The target is subunit F of an archaeal A-type ATP synthase.

Target sequence: MAKEQVGNIAVVGERALVLGFRLIGVENSFMAEGKKGVEKLLELYKSKKYSLIMASENIKSDMDRKMLDTIETSTNPLVVFIPLPGGKEEESVSELAKRILGVDISG

Starting nanobody, numbered sequentially rather than by an antibody scheme: EVQLVESGGGVVQPGGSLRLSCAASGFSVGYTIVYWYRQAAGIERELIARIILGDSTFYVDSVKGRFTISRDNSENTMYLQMNSLRAEDTGLYYCAKPDFSGIRFLGQIWGQGTLVTVSS

The two are predicted to dock like this:
Amino acid sequence: MAKEQVGNIAVVGERALVLGFRLIGVENSFMAEGKKGVEKLLELYKSKKYSLIMASENIKSDMDRKMLDTIETSTNPLVVFIPLPGGKEEESVSELAKRILGVDISG
Amino acid sequence: EVQLVESGGGVVQPGGSLRLSCAASGFSVGYTIVYWYRQAAGIERELIARIILGDSTFYVDSVKGRFTISRDNSENTMYLQMNSLRAEDTGLYYCAKPDFSGIRFLGQIWGQGTLVTVSS
């Protein structure tokens, strides 16, 4: 099978998402919501700097369907929309981030 | 070691149903992103579904309403329920998950595939 692009992870979304991922060491975490969130997501997508982009699911409501279909079916970079229940604190999001990454990065 | 093993493929008539399994070892299915892909003869492998954290799902248009991705944390297994199967659903079905080292993405880990044949 062809090898996927190895590389950096980016995160884009609301404060809780960004700070949660930053707590576990994801430095390329960008706070942007609504239409600004869509703009940042597309910037990251087109930059070719990242192999995986995790975006707040809330950004989807501001994307047109053709754009969303392109993003959600992309394999390089992989783009995943993260659902965050309302009222989540960044510490709860950091545990979610550890679960998604599937590793214990704290030791 | 991280492994994914698909099973549940077989021969089924149009309109029939199958449930595919993706048995995982070396990680917890409850804490990861799992993809289902398929590959028909002469066609590149295509994404068909994705699930994260058990509730957030994505399906391509060709399978929406017919396929359901799910998981069973007690058996560490992901599933793809396929209903209303059509001839164009014939192909090799793979599960995959992202691989990480800390906060670096290492690409996808793939299973070996399970064959689904939809024919009279």
């Amino acid at each position: 099978m062809a090898k996927e692009q190895v590389g950096n992870i980016a995160v884009v979304g609301e404060r809780a998402l960004v700070l949660g991922f930053r707590l576990i060491g994801v430095e390329n975490s960008f706070m942007a919501e609504g239409k600004k969130g869509v703009e940042k997501l597309l910037e990251l997508y087109k930059s070719k700097k990242y192999s995986l982009i995790m975006a707040s699911e809330n950004i989807k409501s501001d994307m047109d369907r053709k754009m969303l279909d392109t993003i959600e079916t992309s394999t390089n970079p992989l783009v995943v929309f993260i659902p965050l229940p309302g009222g989540k604190e960044e510490e709860s999001v950091s545990e979610l981030a550890k679960r998604i990454l599937g590793v214990d990065i704290s030791g | 070691e991280v492994q994914l093993v698909e099973s549940g493929g077989g021969v089924v008539q149009p309109g029939g149903s199958l449930r595919l399994s993706c048995a995982a070892s070396g990680f917890s299915v409850g804490y990861t992103i799992v993809y289902w892909y398929r590959q028909a003869a002469g066609i590149e492998r295509e994404l068909i579904a994705r699930i994260i954290l058990g509730d957030s799902t994505f399906y391509v248009d060709s399978v929406k309403g017919r396929f359901t991705i799910s998981r069973d944390n007690s058996e560490n297994t992901m599933y793809l329920q396929m209903n209303s199967l059509r001839a164009e659903d014939t192909g090799l079905y793979y599960c995959a998950k992202p691989d990480f080292s800390g906060i670096r993405f290492l690409g996808q880990i793939w299973g070996q595939g399970t064959l689904v044949t939809v024919s009279s």

All structures and binding changes below are computed predictions, not experimental observations.

## Candidate 1

In the binder's CDR2, I52 grazes target V80 to P83 and I100, while G54 has no lasting contact. What does I52->V + G54->Y do?

Predicted affinity increases, and this becomes the parent, the design on which further swaps are made. V52 rests on target P83, Y54 on P85, and binder L53 now reaches target I100. Covering the prolines may help, though neither swap can be credited alone.

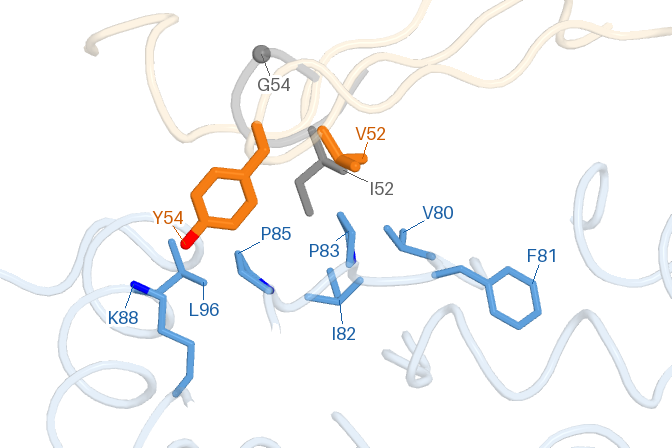
I52->V + G54->Y near target P83 and P85, with old side chains gray, new ones orange and target residues blue. Here and below, any dashes link polar atoms that lie close in one sampled model; the text follows the consensus of the predictions, so the two can differ.

## Candidate 2

Binder P98, in CDR3, only brushes target L78. How does P98->L fare?

The modelled interaction gets stronger, and the swap is kept. L98 meets target L52 and binder Y31 gains a hydrogen bond to target R99, although binder R104 lets go of target G7 and N8. Leucine probably reaches the hydrophobic surface better than proline.

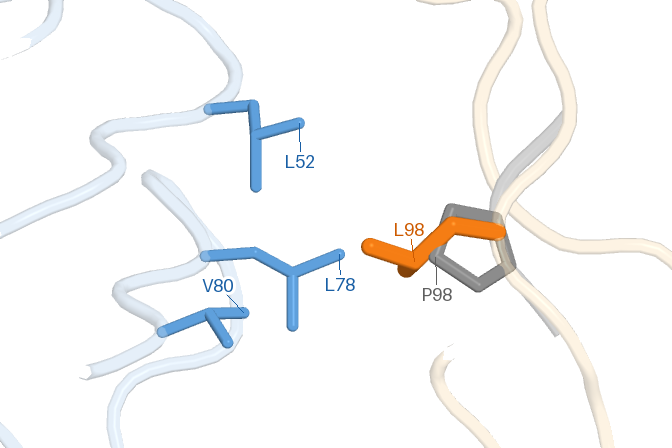
P98->L beside target L52, L78 and V80.

## Candidate 3

Binder I33, in CDR1, lies against target V80, and binder Y54 against target P83 and P85. What follows from I33->L + Y54->W?

The predicted effect is negative, so the parent stays. L33 adds target I100 and W54 adds target L96. These gains do not explain the decline, but the new shapes may fit less comfortably.

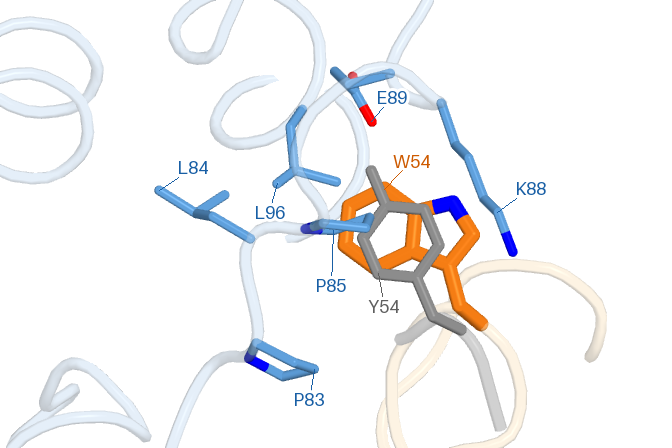
Y54->W near target P83, P85 and L96.

## Candidate 4

Binder Y31 touches target L96 and hydrogen-bonds to R99, while binder F58 covers target E72 and T73. Does Y31->F + F58->Y matter?

The pair is predicted to be tolerated, but is not adopted. Both rings keep their neighbors, and the bond to R99 disappears. The rings seem to matter more than the hydroxyls.

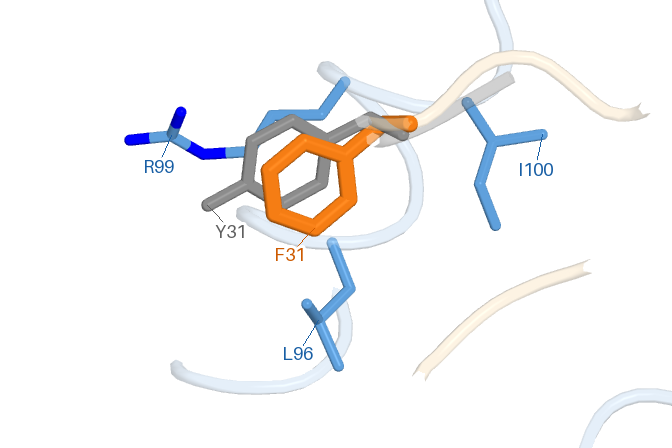
Y31->F beside target L96, R99 and I100.

## Candidate 5

Binder V34, in CDR1, makes no persistent contact with the target. What comes of V34->L?

Predicted affinity hardly moves, and the parent stands. Leucine also stays off the target, which probably explains the indifference.

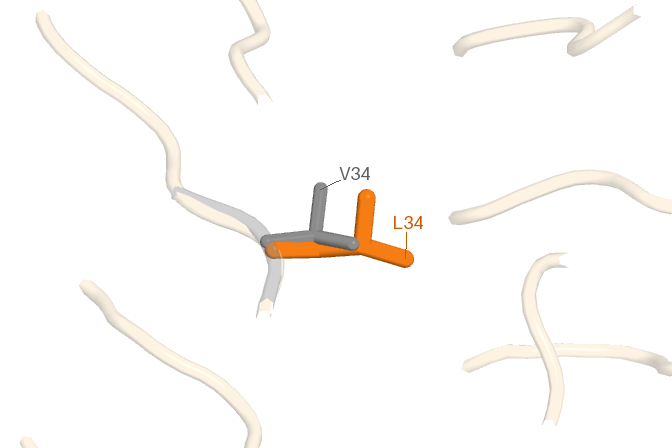
V34->L, with no target residue near enough to draw.

## Candidate 6

Binder L98 sits against target L52. What happens with L98->M?

The predicted effect is neutral, and leucine stays. Methionine touches both target L52 and L78, while binder Y31 loses its bond to target R99. Either hydrophobic side chain appears to serve here.

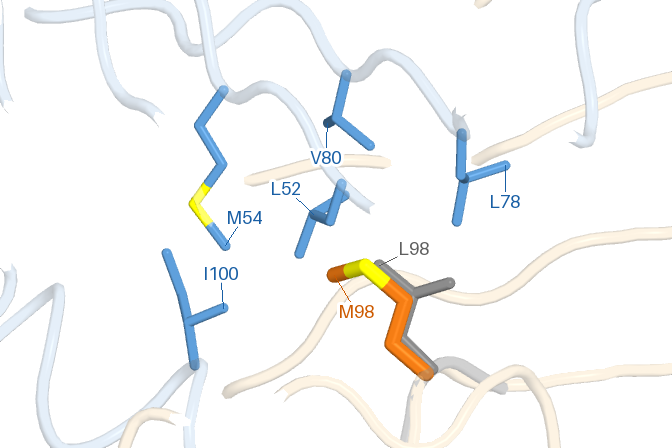
L98->M near target L52, M54 and L78.

## Candidate 7

In the binder's CDR3, G102 skims target L101 and V103, and G107 skims target Q5. How does G102->Y + G107->T compare with the parent?

Predicted affinity decreases sharply, and both swaps are dropped. No reliable bound arrangement emerges, so new contacts cannot be read. Replacing a glycine may crowd the interface or alter the loop's shape.

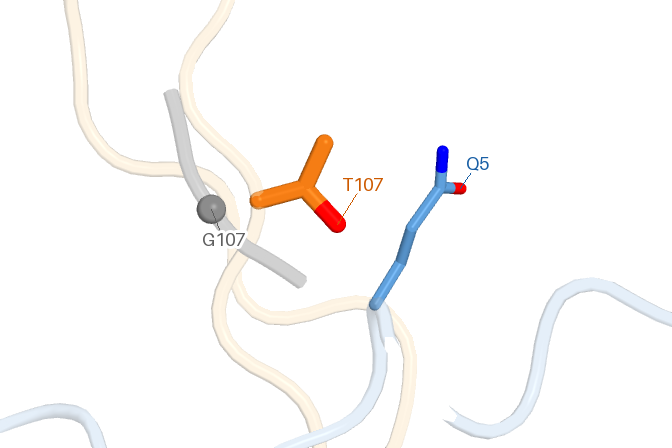
G107->T near target Q5, with the variant overlaid on the parent's pose.

## Candidate 8

Binder V52 rests on target P83, and binder G102 lies at the edge of target L101 and V103. What about V52->F + G102->Y?

This pair is predicted to be severely damaging and is discarded. Again the binder cannot be placed with confidence. G102->Y, shared with the previous candidate, is the natural suspect, but phenylalanine could also be too bulky at 52.

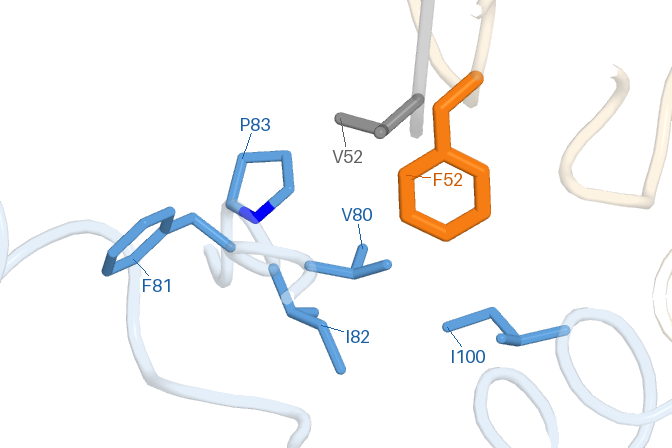
V52->F beside target V80 to P83 and I100.

## Candidate 9

Binder Y54 lies over target P83 and P85. What is the effect of Y54->Q?

The modelled interaction is about as strong as before, and tyrosine is retained. Glutamine finds no stable partner, while binder V52 picks up target V80. Either the ring contributes little or the added contact compensates.

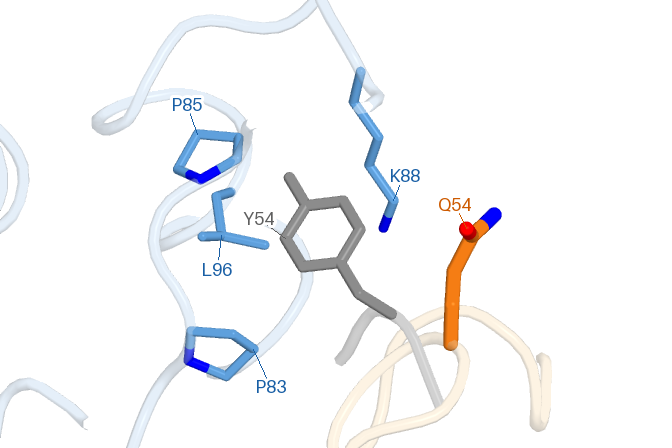
Y54->Q near target P83 and P85.

## Candidate 10

Binder I103 touches target G25 and V26. Binder F105 nestles among target I9, S51, L52 and L78, its backbone hydrogen-bonded to that of G7. Where does I103->N + F105->N lead?

The predicted effect is strongly negative, so the parent stays. There is no trustworthy pose to inspect, but small polar asparagines are probably poor cover for this largely hydrophobic surface. Each swap's share is unknown.

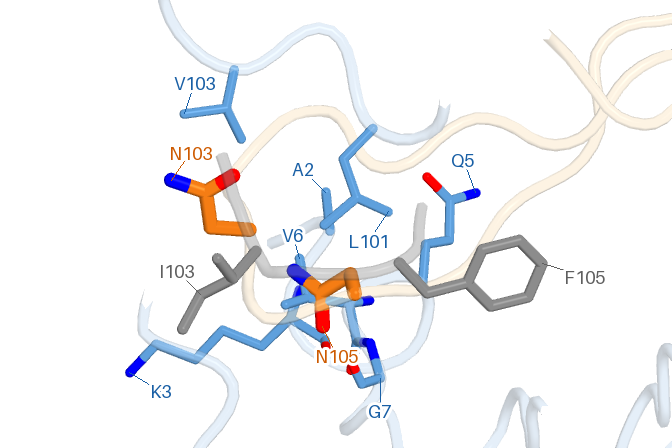
I103->N + F105->N overlaid on the parent's pose, near target Q5, V6, G7 and L101.

## Candidate 11

The ring of binder F58 lies across target E72 and T73. What does F58->K change?

The modelled interaction gets much weaker, and the swap is rejected. Lysine forms a salt bridge with E72 but leaves T73. Binder S56 also loses target E57 and P83, and binder Y31 its bond to target R99. A charge pair apparently cannot replace the ring's broad packing.

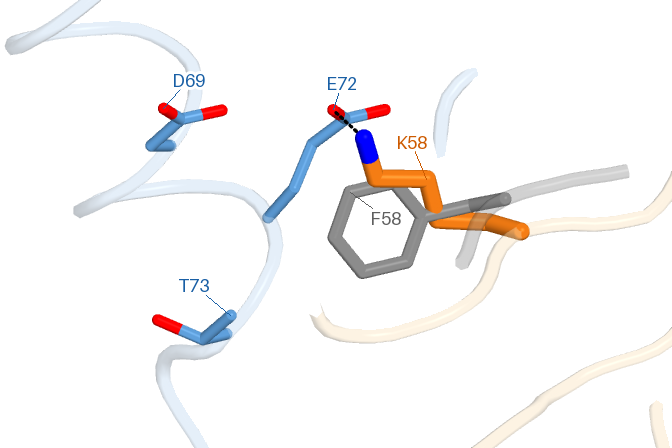
F58->K beside target D69, E72 and T73.

## Candidate 12

Binder R50, in CDR2, forms a salt bridge with target E72 and a hydrogen bond to its backbone. How does R50->D turn out?

Predicted affinity decreases steeply, so arginine remains. Aspartate holds no target residue, and binder Y31 loses its bond to target R99. The likely cause is that a short, negative side chain can supply neither link to E72.

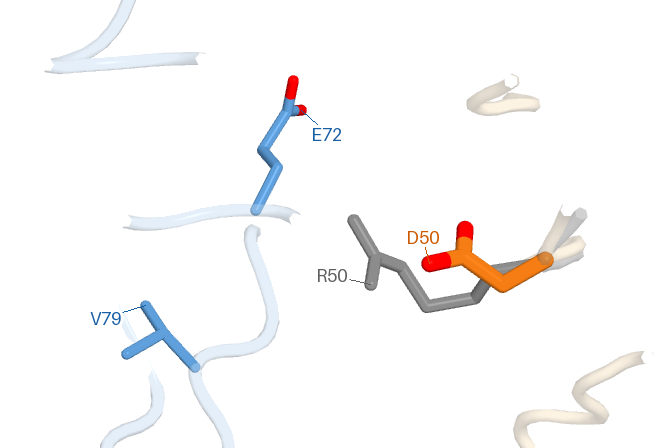
R50->D near target E72 and V79.

## Candidate 13

Binder V52 contacts target P83, and binder R104 contacts target V6. What results from V52->R + R104->M?

The combination is predicted to be highly damaging and is set aside. M104 touches target V6 and G7. R52 pairs with target E57 but approaches the target's positive K60. Binder S56 slips off target P83, and binder Y31 loses its bond to target R99. Repulsion and crowding at 52 may outweigh the salt bridge, though M104 could contribute.

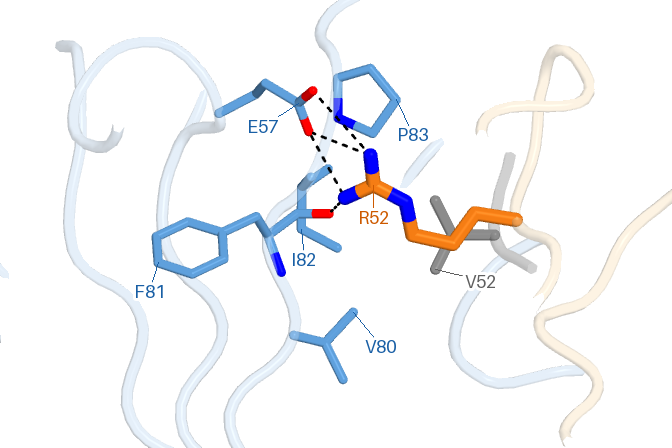
V52->R near target E57 and V80 to P83.

## Candidate 14

Binder T32 has no regular target partner, while binder L53 leans on target L96 and I100. What does T32->A + L53->H bring?

The pair is predicted to be advantageous and gives the new parent. H53 keeps leucine's partners, adds target I82 and P83, and hydrogen-bonds to the P83 backbone. A32 makes no steady contact, but its neighbors Y31 and I33 gain target E91 and I100, respectively. Histidine's ability to both pack and bond is a plausible reason, although alanine may help CDR1 settle.

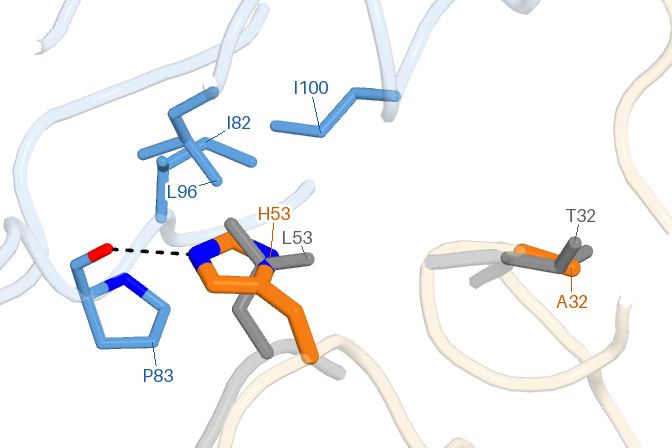
T32->A + L53->H with target I82, P83, L96 and I100.

## Candidate 15

Binder I33 now touches target V80 and I100, and binder G107 grazes target E4 and Q5. How does I33->L + G107->H perform?

A much weaker modelled interaction leaves the parent in place. L33 keeps the same partners, H107 meets target K3, and binder L98 gains target L78. However, binder Y31 loses target E91 and binder R50 loses target V80. I33->L has now appeared in two losing pairs, suggesting that isoleucine's shape matters, without isolating it.

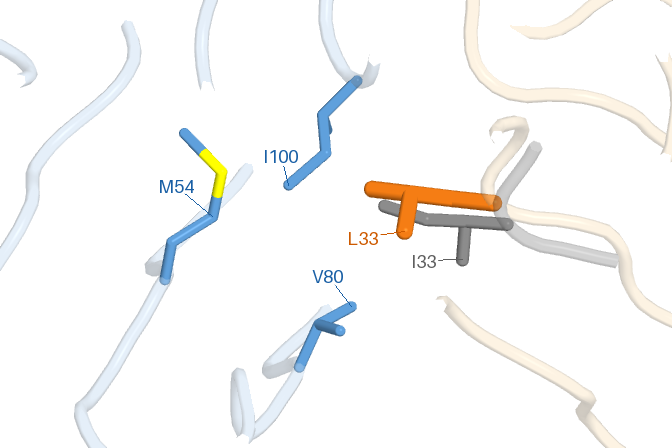
I33->L beside target M54, V80 and I100.

## Candidate 16

Binder F58 covers target E72 and T73, while binder L106 brushes target K3, Q5 and V6. Does F58->Y + L106->I shift the balance?

Predicted affinity is essentially unchanged, and neither swap is kept. Y58 preserves the packing, and I106 has no lasting contact. As in candidate 4, either aromatic ring seems to suit position 58.

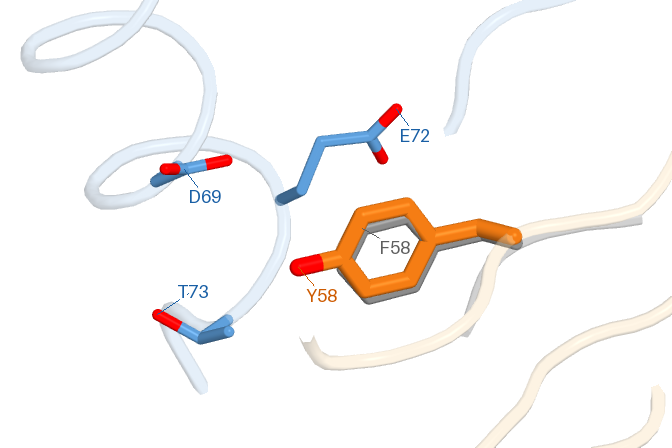
F58->Y near target D69, E72 and T73.

## Candidate 17

Binder I103 lies against target G25, V26 and L101, and binder G107 skims target E4 and Q5. What happens with I103->T + G107->K?

The predicted effect is neutral, so the parent stands. T103 gives up L101, while K107 rests on E4 and forms a backbone hydrogen bond with Q5. A loss and a gain may cancel, and position 107 evidently need not be glycine.

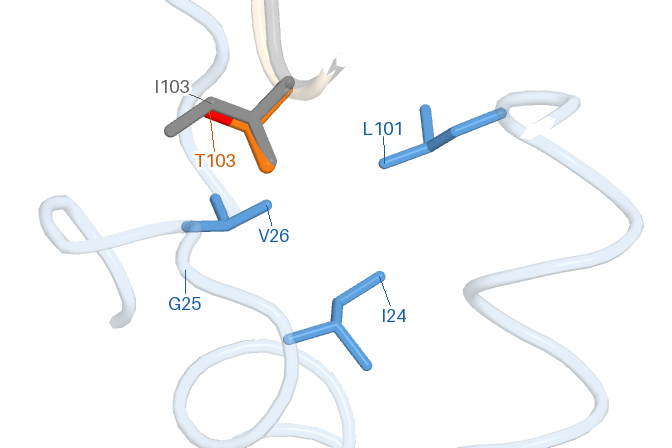
I103->T beside target G25, V26 and L101.

## What the predictions favor

Candidate 14 is the best overall, with far higher predicted affinity than the start and a confidently modelled interface. It carries T32->A + I52->V + L53->H + G54->Y + P98->L.

Final sequence: EVQLVESGGGVVQPGGSLRLSCAASGFSVGYAIVYWYRQAAGIERELIARIVHYDSTFYVDSVKGRFTISRDNSENTMYLQMNSLRAEDTGLYYCAKLDFSGIRFLGQIWGQGTLVTVSS

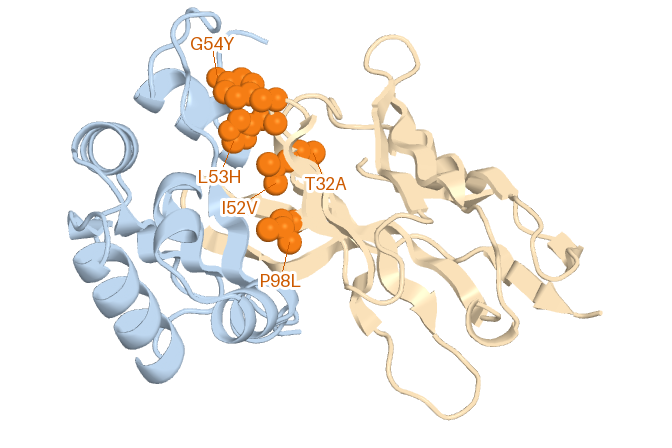
The final complex, with the target pale blue, the binder pale orange and side chains that differ from the start as orange spheres.

The predictions favor hydrophobic cover for the target's strands. Binder F100, F105 and a leucine or methionine at 98 together cover target I9, L52, M54 and L78. Binder I33 covers target V80 and I100, and binder I103 the loop at target G25 and V26.

Around target E72, they favor arginine at binder position 50 and an aromatic ring at 58. Around target P83, the best design uses a compact valine at 52 and a histidine at 53 that bonds to the backbone, while 54 accepts tyrosine or glutamine.

They argue most directly against aspartate at binder position 50 and lysine at 58. Paired swaps also caution against leucine at 33, bulky or positive residues at 52, tyrosine at 102, and asparagines at 103 and 105. A new salt bridge is not expected to pay off when it costs existing packing.